Substitutions in a minibinder against a Thermithiobacillus DsrE family protein

Target, a DsrE family protein from Thermithiobacillus: MKPSFLSGAMAALACAGLLLTGPVQAATEAPAETSDQGINSMPPDDSLATYKTVIQASDGSAEKQTLILNNVANLLKYFGPDMVAIDVVAYGPGLRLFFKDNVNAQRIQDLAAQGINFLACENTMKAMNKVKADLNPAVKTTPAGIVYILKREKQGWLYIRP

Starting binder: DAEKYQLFEEFQKKLFAELFEEFAKTLKELDEEKYFKIALKKMEEEIEEFFDKYNFSEKERKTYRKLAYMAFPYEFARLMRKLRILKEKRQ

Structure prediction before any mutation:
């Protein structure tokens, strides 16, 4: 949604574009509708955990959904929540894990409350005609799941594909 | 409800940030059992104020109270690690 065309709506005041004669550049100010902010922004990496992992969820089968959540639970159990930080990134068919009506929905909400970070790929959401309201309330979104994973690897997080 | 869940996440973050600042002021010997009792009591009191502030329904309060209790030992473990690191830095 672009509110910049409303003269009385100063939502674009966080973006100085209404006061500028030229186009507002996303690289210098407010984010554009694209995910260009993701190019120069990194996910927060302020955890003091010794082990940090980003887990790929790209397979939509019920068996893989259960395996992923069991792996997350095992990492928490064996390392403890203070020693492990876990992101689970879903894209492609894996997005089904994060649907609001998924049989694992309560388990995901519980794990998120325990500190697990669940991220849905917005490009996949768009391809599947899904919006945030169709997803588990505990799930966050990221513009492109594979980009998020690459950024986490650049930060030294270990990649795991269950 | 994603909005209510986001408010709950913000509550959790604020609570444990405040606990960190408070415990850091009196950190001489790290007393995990004492800190646990203080932190749990603070969570139990503040979550009810949080529910009142944002007009959570009774059904919502039951749900998020359960989530807060389930999450508490995990967040507390992370808090204790922060305090141990701080104590080491002060030595």
């Amino acid at each position: 949604m672009k509110p910049s065309f409303l003269s009385g709506a100063m939502a674009a005041l966080a973006c100085a574009g209404l006061l500028l004669t030229g186009p507002v550049q996303a690289a210098t100010e407010a984010p554009a509708e694209t995910s260009d902010q993701g190019i120069n922004s990194m996910p927060p990496d302020d955890s003091l955990a010794t082990y940090k992992t980003v887990i790929q969820a790209s397979d939509g089968s019920a068996e893989k959904q259960t395996l992923i959540l069991n792996n997350v639970a095992n990492l928490l159990k064996y390392f403890g929540p203070d020693m492990v930080a876990i992101d689970v990134v879903a894209y492609g068919p894996g997005l089904r894990l994060f649907f609001k009506d998924n049989v694992n929905a309560q388990r995901i909400q519980d794990l998120a409350a325990q500190g697990i970070n669940f991220l849905a790929c917005e490009n996949t959401m768009k391809a599947m005609n899904k919006v945030k309201a169709d997803l588990n309330p505990a799930v966050k979104t990221t513009p492109a799941g594979i980009v998020y994973i690459l950024k986490r690897e650049k930060q030294g997080w270990l990649y795991i594909r269950p | 409800d994603a909005e209510k869940y986001q408010l709950f996440e913000e509550f959790q973050k604020k609570l444990f940030a405040e606990l960190f600042e408070e415990f850091a002021k009196t950190l001489k010997e790290l007393d995990e059992e004492k800190y646990f009792k203080i932190a749990l009591k603070k969570m139990e009191e503040e979550i009810e104020e949080f529910f009142d502030k944002y007009n959570f329904s009774e059904k919502e309060r039951k749900t998020y109270r359960k989530l807060a209790y389930m999450a508490f030992p995990y967040e507390f473990a992370r808090l204790m690690r922060k305090l141990r690191i701080l104590k080491e830095k002060r030595q």

All structures and binding effects described here were computed, and none was measured.

The first mutant combined R81A and R84Q in helix 3 of the starting binder, the initial baseline. Arg81 hydrogen-bonded to the target's Thr50 and Leu48 backbone and lay against its Asp82 and Met83, while Arg84 only grazed Asp82. The result was a large predicted loss, with no reliable model of the complex. Alanine can neither reach that far nor donate side-chain hydrogen bonds, so removing Arg81 was the likelier cause.

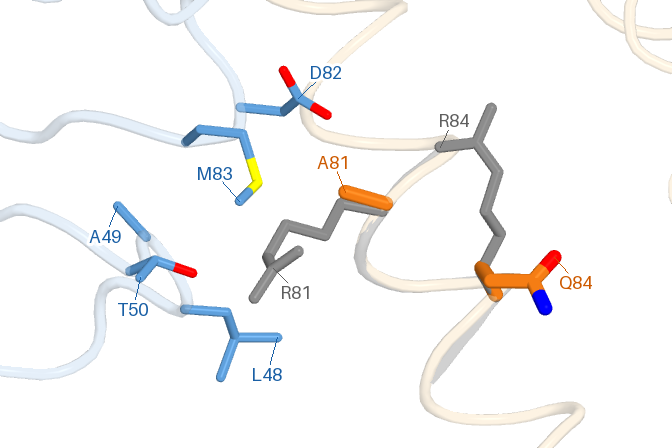
R81A and R84Q near target Leu48, Thr50, Asp82 and Met83, with old side chains gray, new ones orange and target residues blue. Each close-up shows one of several predicted models, with close polar atoms joined by dashes; the text goes by what most predictions agree on, which may be fewer bonds.

A71I, E75A and R84Q came next, all in helix 3. Ala71 rested on target Ala113, Glu75 brushed the same residue, and Arg84 skimmed target Asp82. Predicted binding was much weaker, and the binder could not be placed with confidence. A branched isoleucine may have been too bulky where two alanines had met.

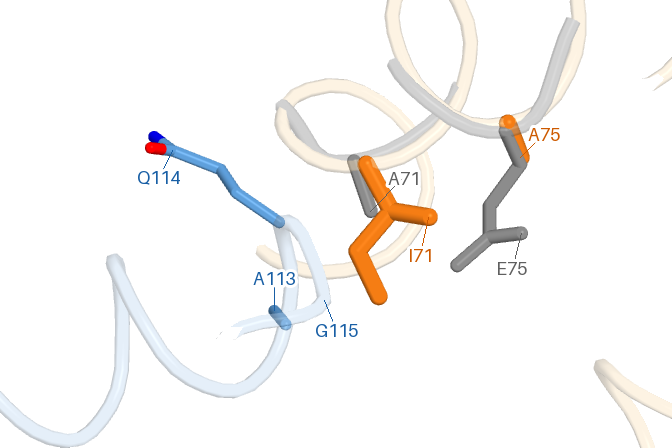
A71I and E75A beside target Ala113, Gln114 and Gly115.

Another mutant paired Y5E in helix 1 with E75F. Tyr5 covered target Gln109, Pro137 and Ala138, whereas Glu75 had only its slight contact with Ala113. A large predicted loss followed, leaving the binding mode uncertain. Glutamate probably made a poor replacement for a ring on that largely nonpolar patch, though the added bulk at 75 could also have mattered.

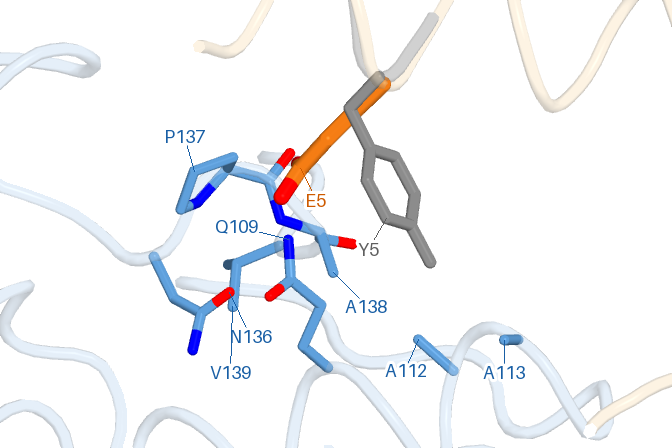
Y5E near target Gln109, Pro137 and Ala138.

A2S and A71S each added a hydroxyl. Ala2, at the start of helix 1, lightly touched target Lys132 and Pro137, and Ala71 sat against target Ala113. Predicted binding was weaker. Both serines kept those contacts, but the binder moved and its Met70 lost contact with target Gln114. Neither hydroxyl found a hydrogen-bond partner on the target to offset its polarity.

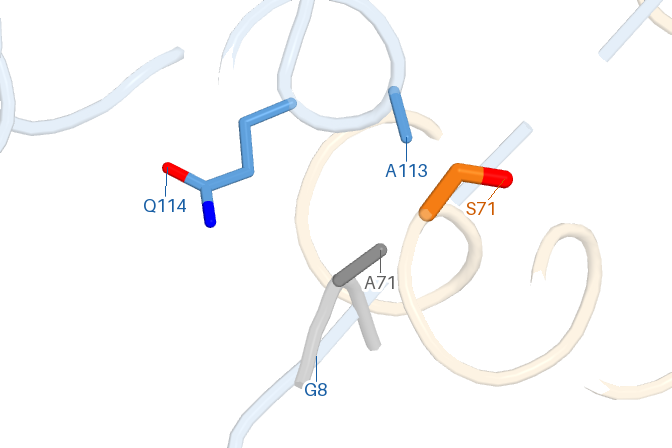
A71S beside target Ala113 and Gln114.

Y5F, A71Q and Y74W were tried together. Tyr5 lay over the target's Pro137 patch, Ala71 met its Ala113, and Tyr74 in helix 3 leaned on its Pro81 and Gln114. This mutant showed a large predicted loss and gave no dependable complex. Enlarging two neighboring side chains on one helical face may have crowded the interface.

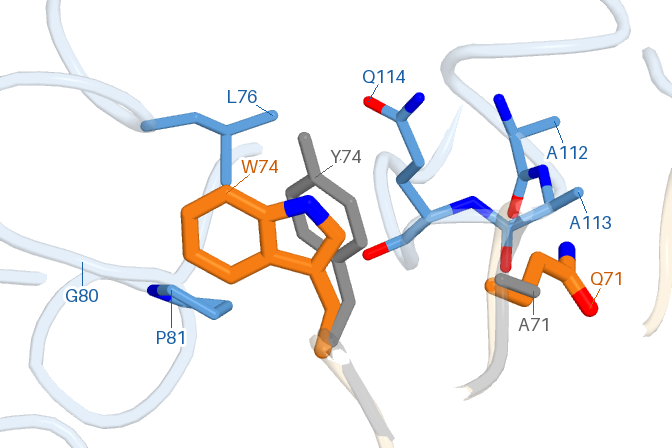
Y74W and A71Q near target Pro81, Ala113 and Gln114.

Y74S and A77K altered consecutive turns of helix 3, where Tyr74 contacted target Pro81 and Gln114 and Ala77 grazed Pro81 and Asp82. Binding was predicted to be far weaker, with no trustworthy placement. Serine gave up the broad face that a ring offers a proline, and lysine may have needed more room than was available.

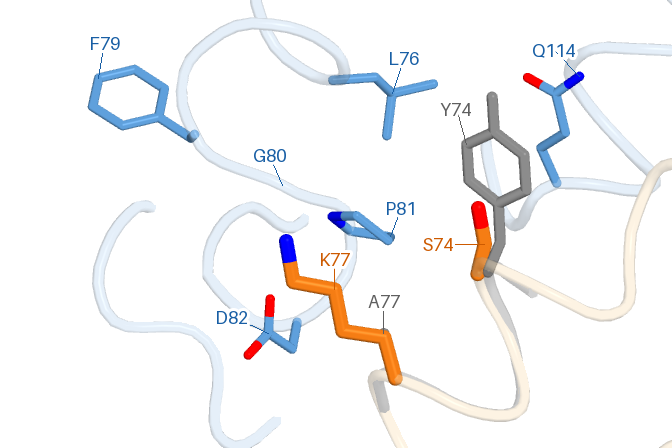
Y74S and A77K near target Pro81, Asp82 and Gln114.

At the binder's N-terminus, D1I and A2L replaced residues that had only brushed the target, Asp1 at Pro137 and Ala2 at Lys132 and Pro137. The outcome was a predicted loss. Leu2 pressed more fully against both partners, but Ile1 made no lasting contact, and the binder shifted, separating its Met70 from target Gln114. Extra contact at the tip may have come at the center's expense.

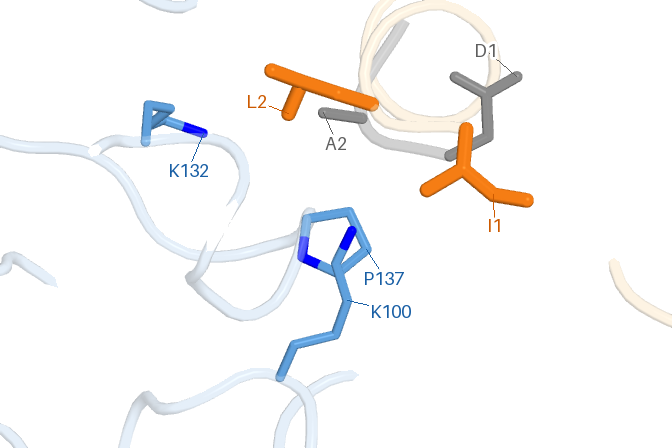
A2L and D1I near target Lys132 and Pro137.

L30F, in a binder loop, was combined with Y54G in helix 2. Neither original residue touched the target consistently. Predicted binding was essentially unchanged, and the baseline was kept. The binder moved somewhat, but both positions stayed out of the interface, which probably explains the tolerance.

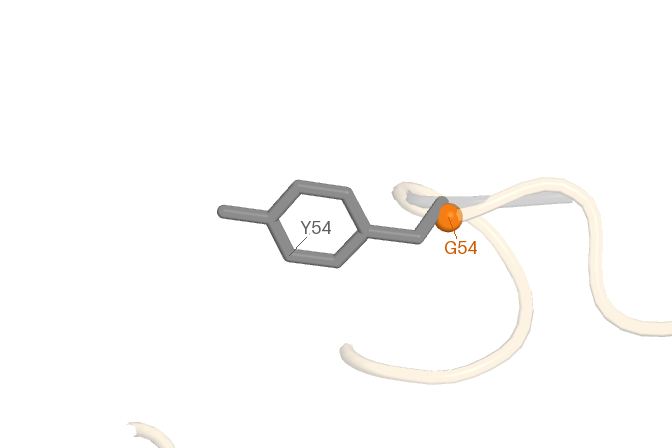
Y54G, with no target residue close enough to be drawn.

The next substitutions were E9D and R78E. Glu9 in helix 1 formed a salt bridge with target Lys140, while Arg78 in helix 3 lay against target Pro81 and hydrogen-bonded to the backbones of Pro81 and Gln114. The predicted loss was large, and no credible complex emerged. Backbone carbonyls need a donor, which glutamate lacks, so the charge reversal was the more plausible cause.

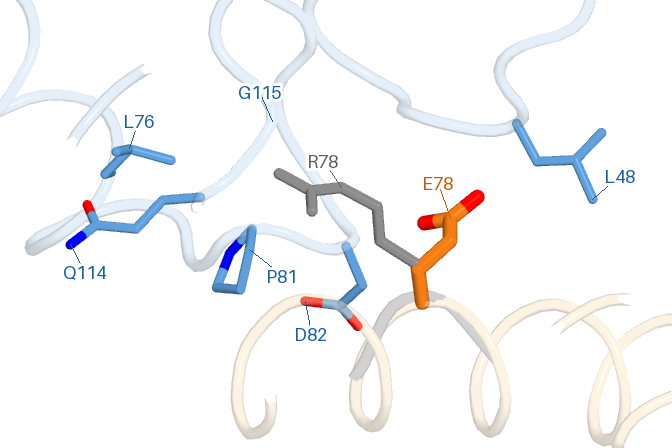
R78E near target Pro81, Gln114 and Gly115.

Y5F, K14E and E75N formed the following mutant. Tyr5 contacted target Gln109, Pro137 and Ala138, Lys14 in helix 1 had no persistent partner on the target, and Glu75 skimmed its Ala113. This gave a large predicted gain, and all three substitutions entered the baseline. Phe5 kept the tyrosine's contacts and added Ala112, while Glu14 stayed free and Asn75 still only grazed Ala113. As the binder resettled, its Gln12 hydrogen-bonded to the target's Ala113 backbone and its Leu67 reached target Asp110. Shedding a hydroxyl and a charge near nonpolar surface may have allowed a closer fit, but no substitution was isolated, and Y5F had also appeared in a losing mutant.

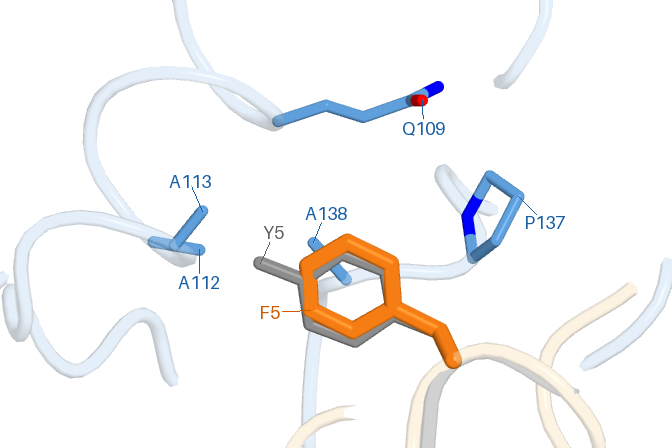
Y5F with target Gln109, Ala112, Pro137 and Ala138.

On this new baseline, A2D, E22K and A71S were introduced. Ala2 lightly touched target Lys132 and Pro137, Glu22 in helix 1 was clear of the target, and Ala71 rested on its Ala113. Predicted binding became much weaker. Asp2 formed a salt bridge with Lys132 and contacted Pro137, Lys22 stayed free, and Ser71 still met Ala113, but the binder adopted a different orientation. The new ion pair may have favored a poorer overall fit.

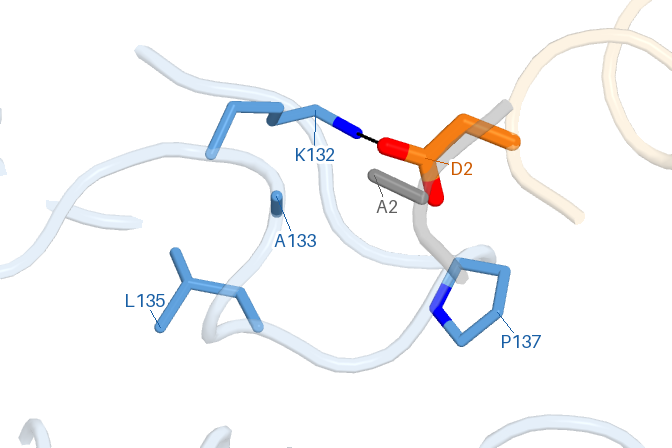
A2D near target Lys132 and Pro137.

A2F, K25V and I85V spanned both ends of the interface. Ala2 sat at the edge of target Lys132 and Pro137, Lys25 in helix 1 made no stable contact, and Ile85 in helix 3 lay against target Leu48. There was a predicted loss. Phe2 settled on Pro137, Val25 stayed free and Val85 retained Leu48. The binder's Arg81 gained packing with Leu48, but its hydrogen bond to target Thr50 disappeared, as did that from binder Gln12 to target Ala113. Those bonds may have outweighed the added packing.

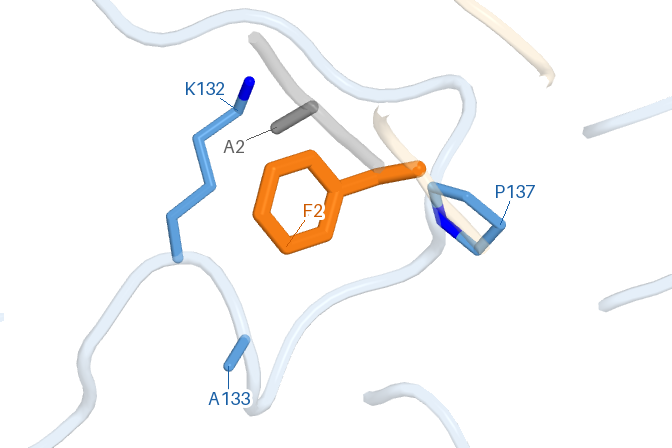
A2F near target Lys132 and Pro137.

Then came A2E, E10G and A71G. Ala2 grazed target Lys132 and Pro137, Glu10 in helix 1 had no regular target contact, and Ala71 met target Ala113. The mutant bound far more weakly in the prediction. Glu2 made a salt bridge with Lys132, but Gly71 hardly reached Ala113, Gly10 made no contact, and the binder took up another orientation. The glycines may have loosened their helices, and position 71 had lost its methyl group.

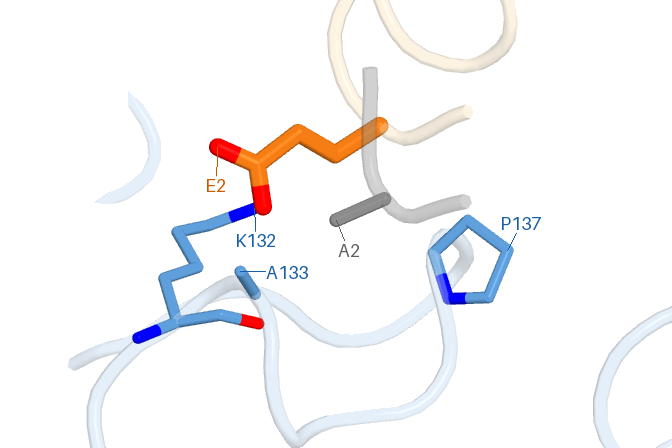
A2E near target Lys132 and Pro137.

A24Y was paired with I85V. Ala24 in helix 1 lay outside the interface, and Ile85 touched target Leu48. Predicted binding weakened. Tyr24 made no contact and Val85 still reached Leu48. The binder shifted, gaining a salt bridge from its Arg84 to target Asp82 but losing the bond from its Gln12 to target Ala113. Both I85V mutants lost that distant bond, suggesting that the longer isoleucine helped set the binder's position.

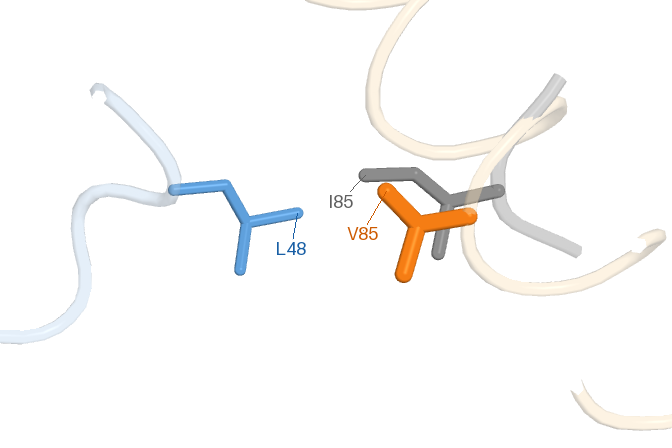
I85V beside target Leu48.

In the mutant with F5L and K89P, the replaced residues were Phe5, which covered target Gln109, Ala112, Pro137 and Ala138, and Lys89, which stood clear of the target late in helix 3. A large predicted loss resulted, with no well-defined complex. Leucine may have covered the patch less well than a flat ring, or proline may have disrupted the helix end.

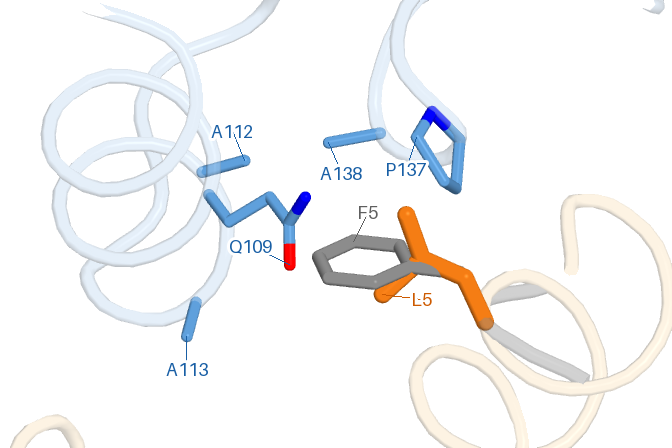
F5L near target Gln109, Ala112, Pro137 and Ala138.

T26S in helix 1 and K37E in helix 2 changed two residues without steady partners on the target. Predicted binding stayed about level, and neither was carried forward. Despite some movement of the binder, neither new side chain engaged the target, which likely made even the charge reversal harmless.

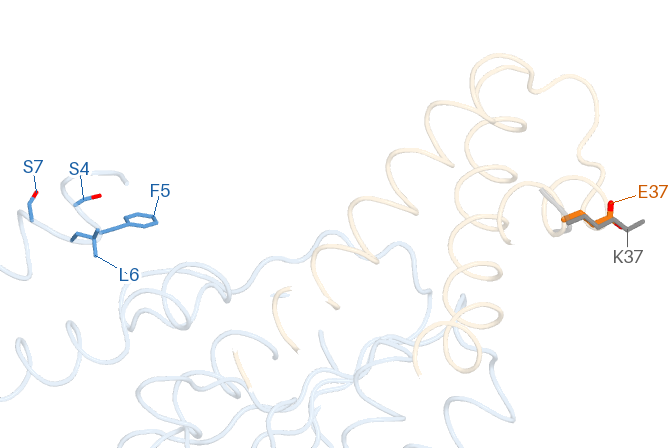
K37E with target Ser4, Phe5, Leu6 and Ser7.

E9M was combined with L40E. Glu9 held the salt bridge to target Lys140, and Leu40 in helix 2 had no consistent target contact. Predicted binding was stronger, and both substitutions were kept. Met9 exchanged the salt bridge for packing against target Ala112 and Ala113, while Glu40 stayed free. The binder's Phe5 let go of Ala112, but its Ala71 reached target Gln114, its Asn75 hydrogen-bonded to the Ala113 backbone, and its Arg81 gained packing with target Leu48. A flexible nonpolar chain plausibly suited the two alanines, although L40E may have contributed.

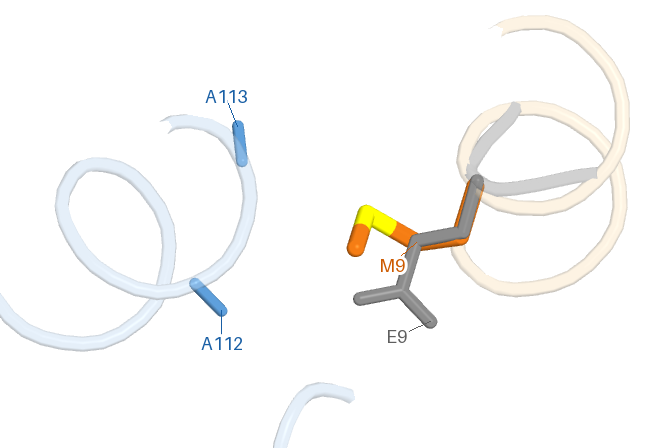
E9M beside target Ala112 and Ala113.

This mutant was the best overall, carrying Y5F, E9M, K14E, L40E and E75N. Its interface was modelled with confidence, and its predicted binding was much stronger than the starting binder's. In this model, binder Glu14 also touched the target's own Phe5.

Final binder: DAEKFQLFMEFQKELFAELFEEFAKTLKELDEEKYFKIAEKKMEEEIEEFFDKYNFSEKERKTYRKLAYMAFPYNFARLMRKLRILKEKRQ

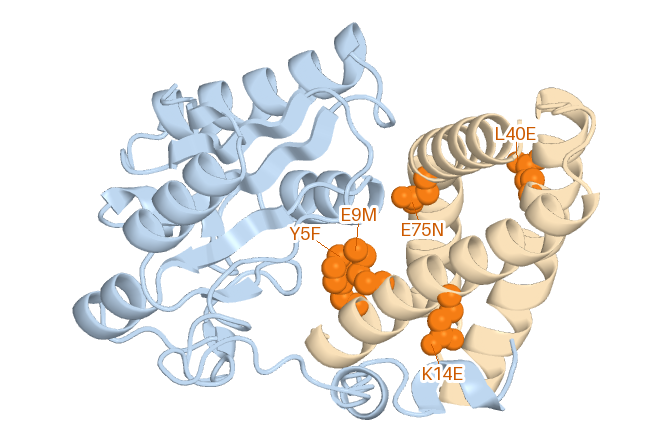
The final complex, with the target pale blue, the binder pale orange and side chains that differ from the start as orange spheres.

The predictions favored a binder that covered the target's Gln109 to Gln114 helix and nearby loops with nonpolar surface and backbone-directed hydrogen bonds. In binder helix 1, that meant an aromatic ring at 5 over target Pro137 and Ala138, methionine at 9 against Ala112 and Ala113, and Gln12 bonding to the Ala113 backbone. In helix 3, it meant Leu67 and Met70 against target Asp110, alanine at 71 and a small neutral donor at 75 facing Ala113, and tyrosine at 74 on Pro81. Further along, it meant arginines at 78 and 81 bonding to the target's backbone and Thr50, and isoleucine at 85 on Leu48.

Since every mutant carried several substitutions, these preferences remain inferences. The predictions argued against replacing binder Ala2 or Ala71, changing the ring size at 5 or 74, removing Arg78 or Arg81, and shortening Ile85. They also gave no support to adding peripheral salt bridges when the central fit around target Ala113 and Gln114 was disturbed.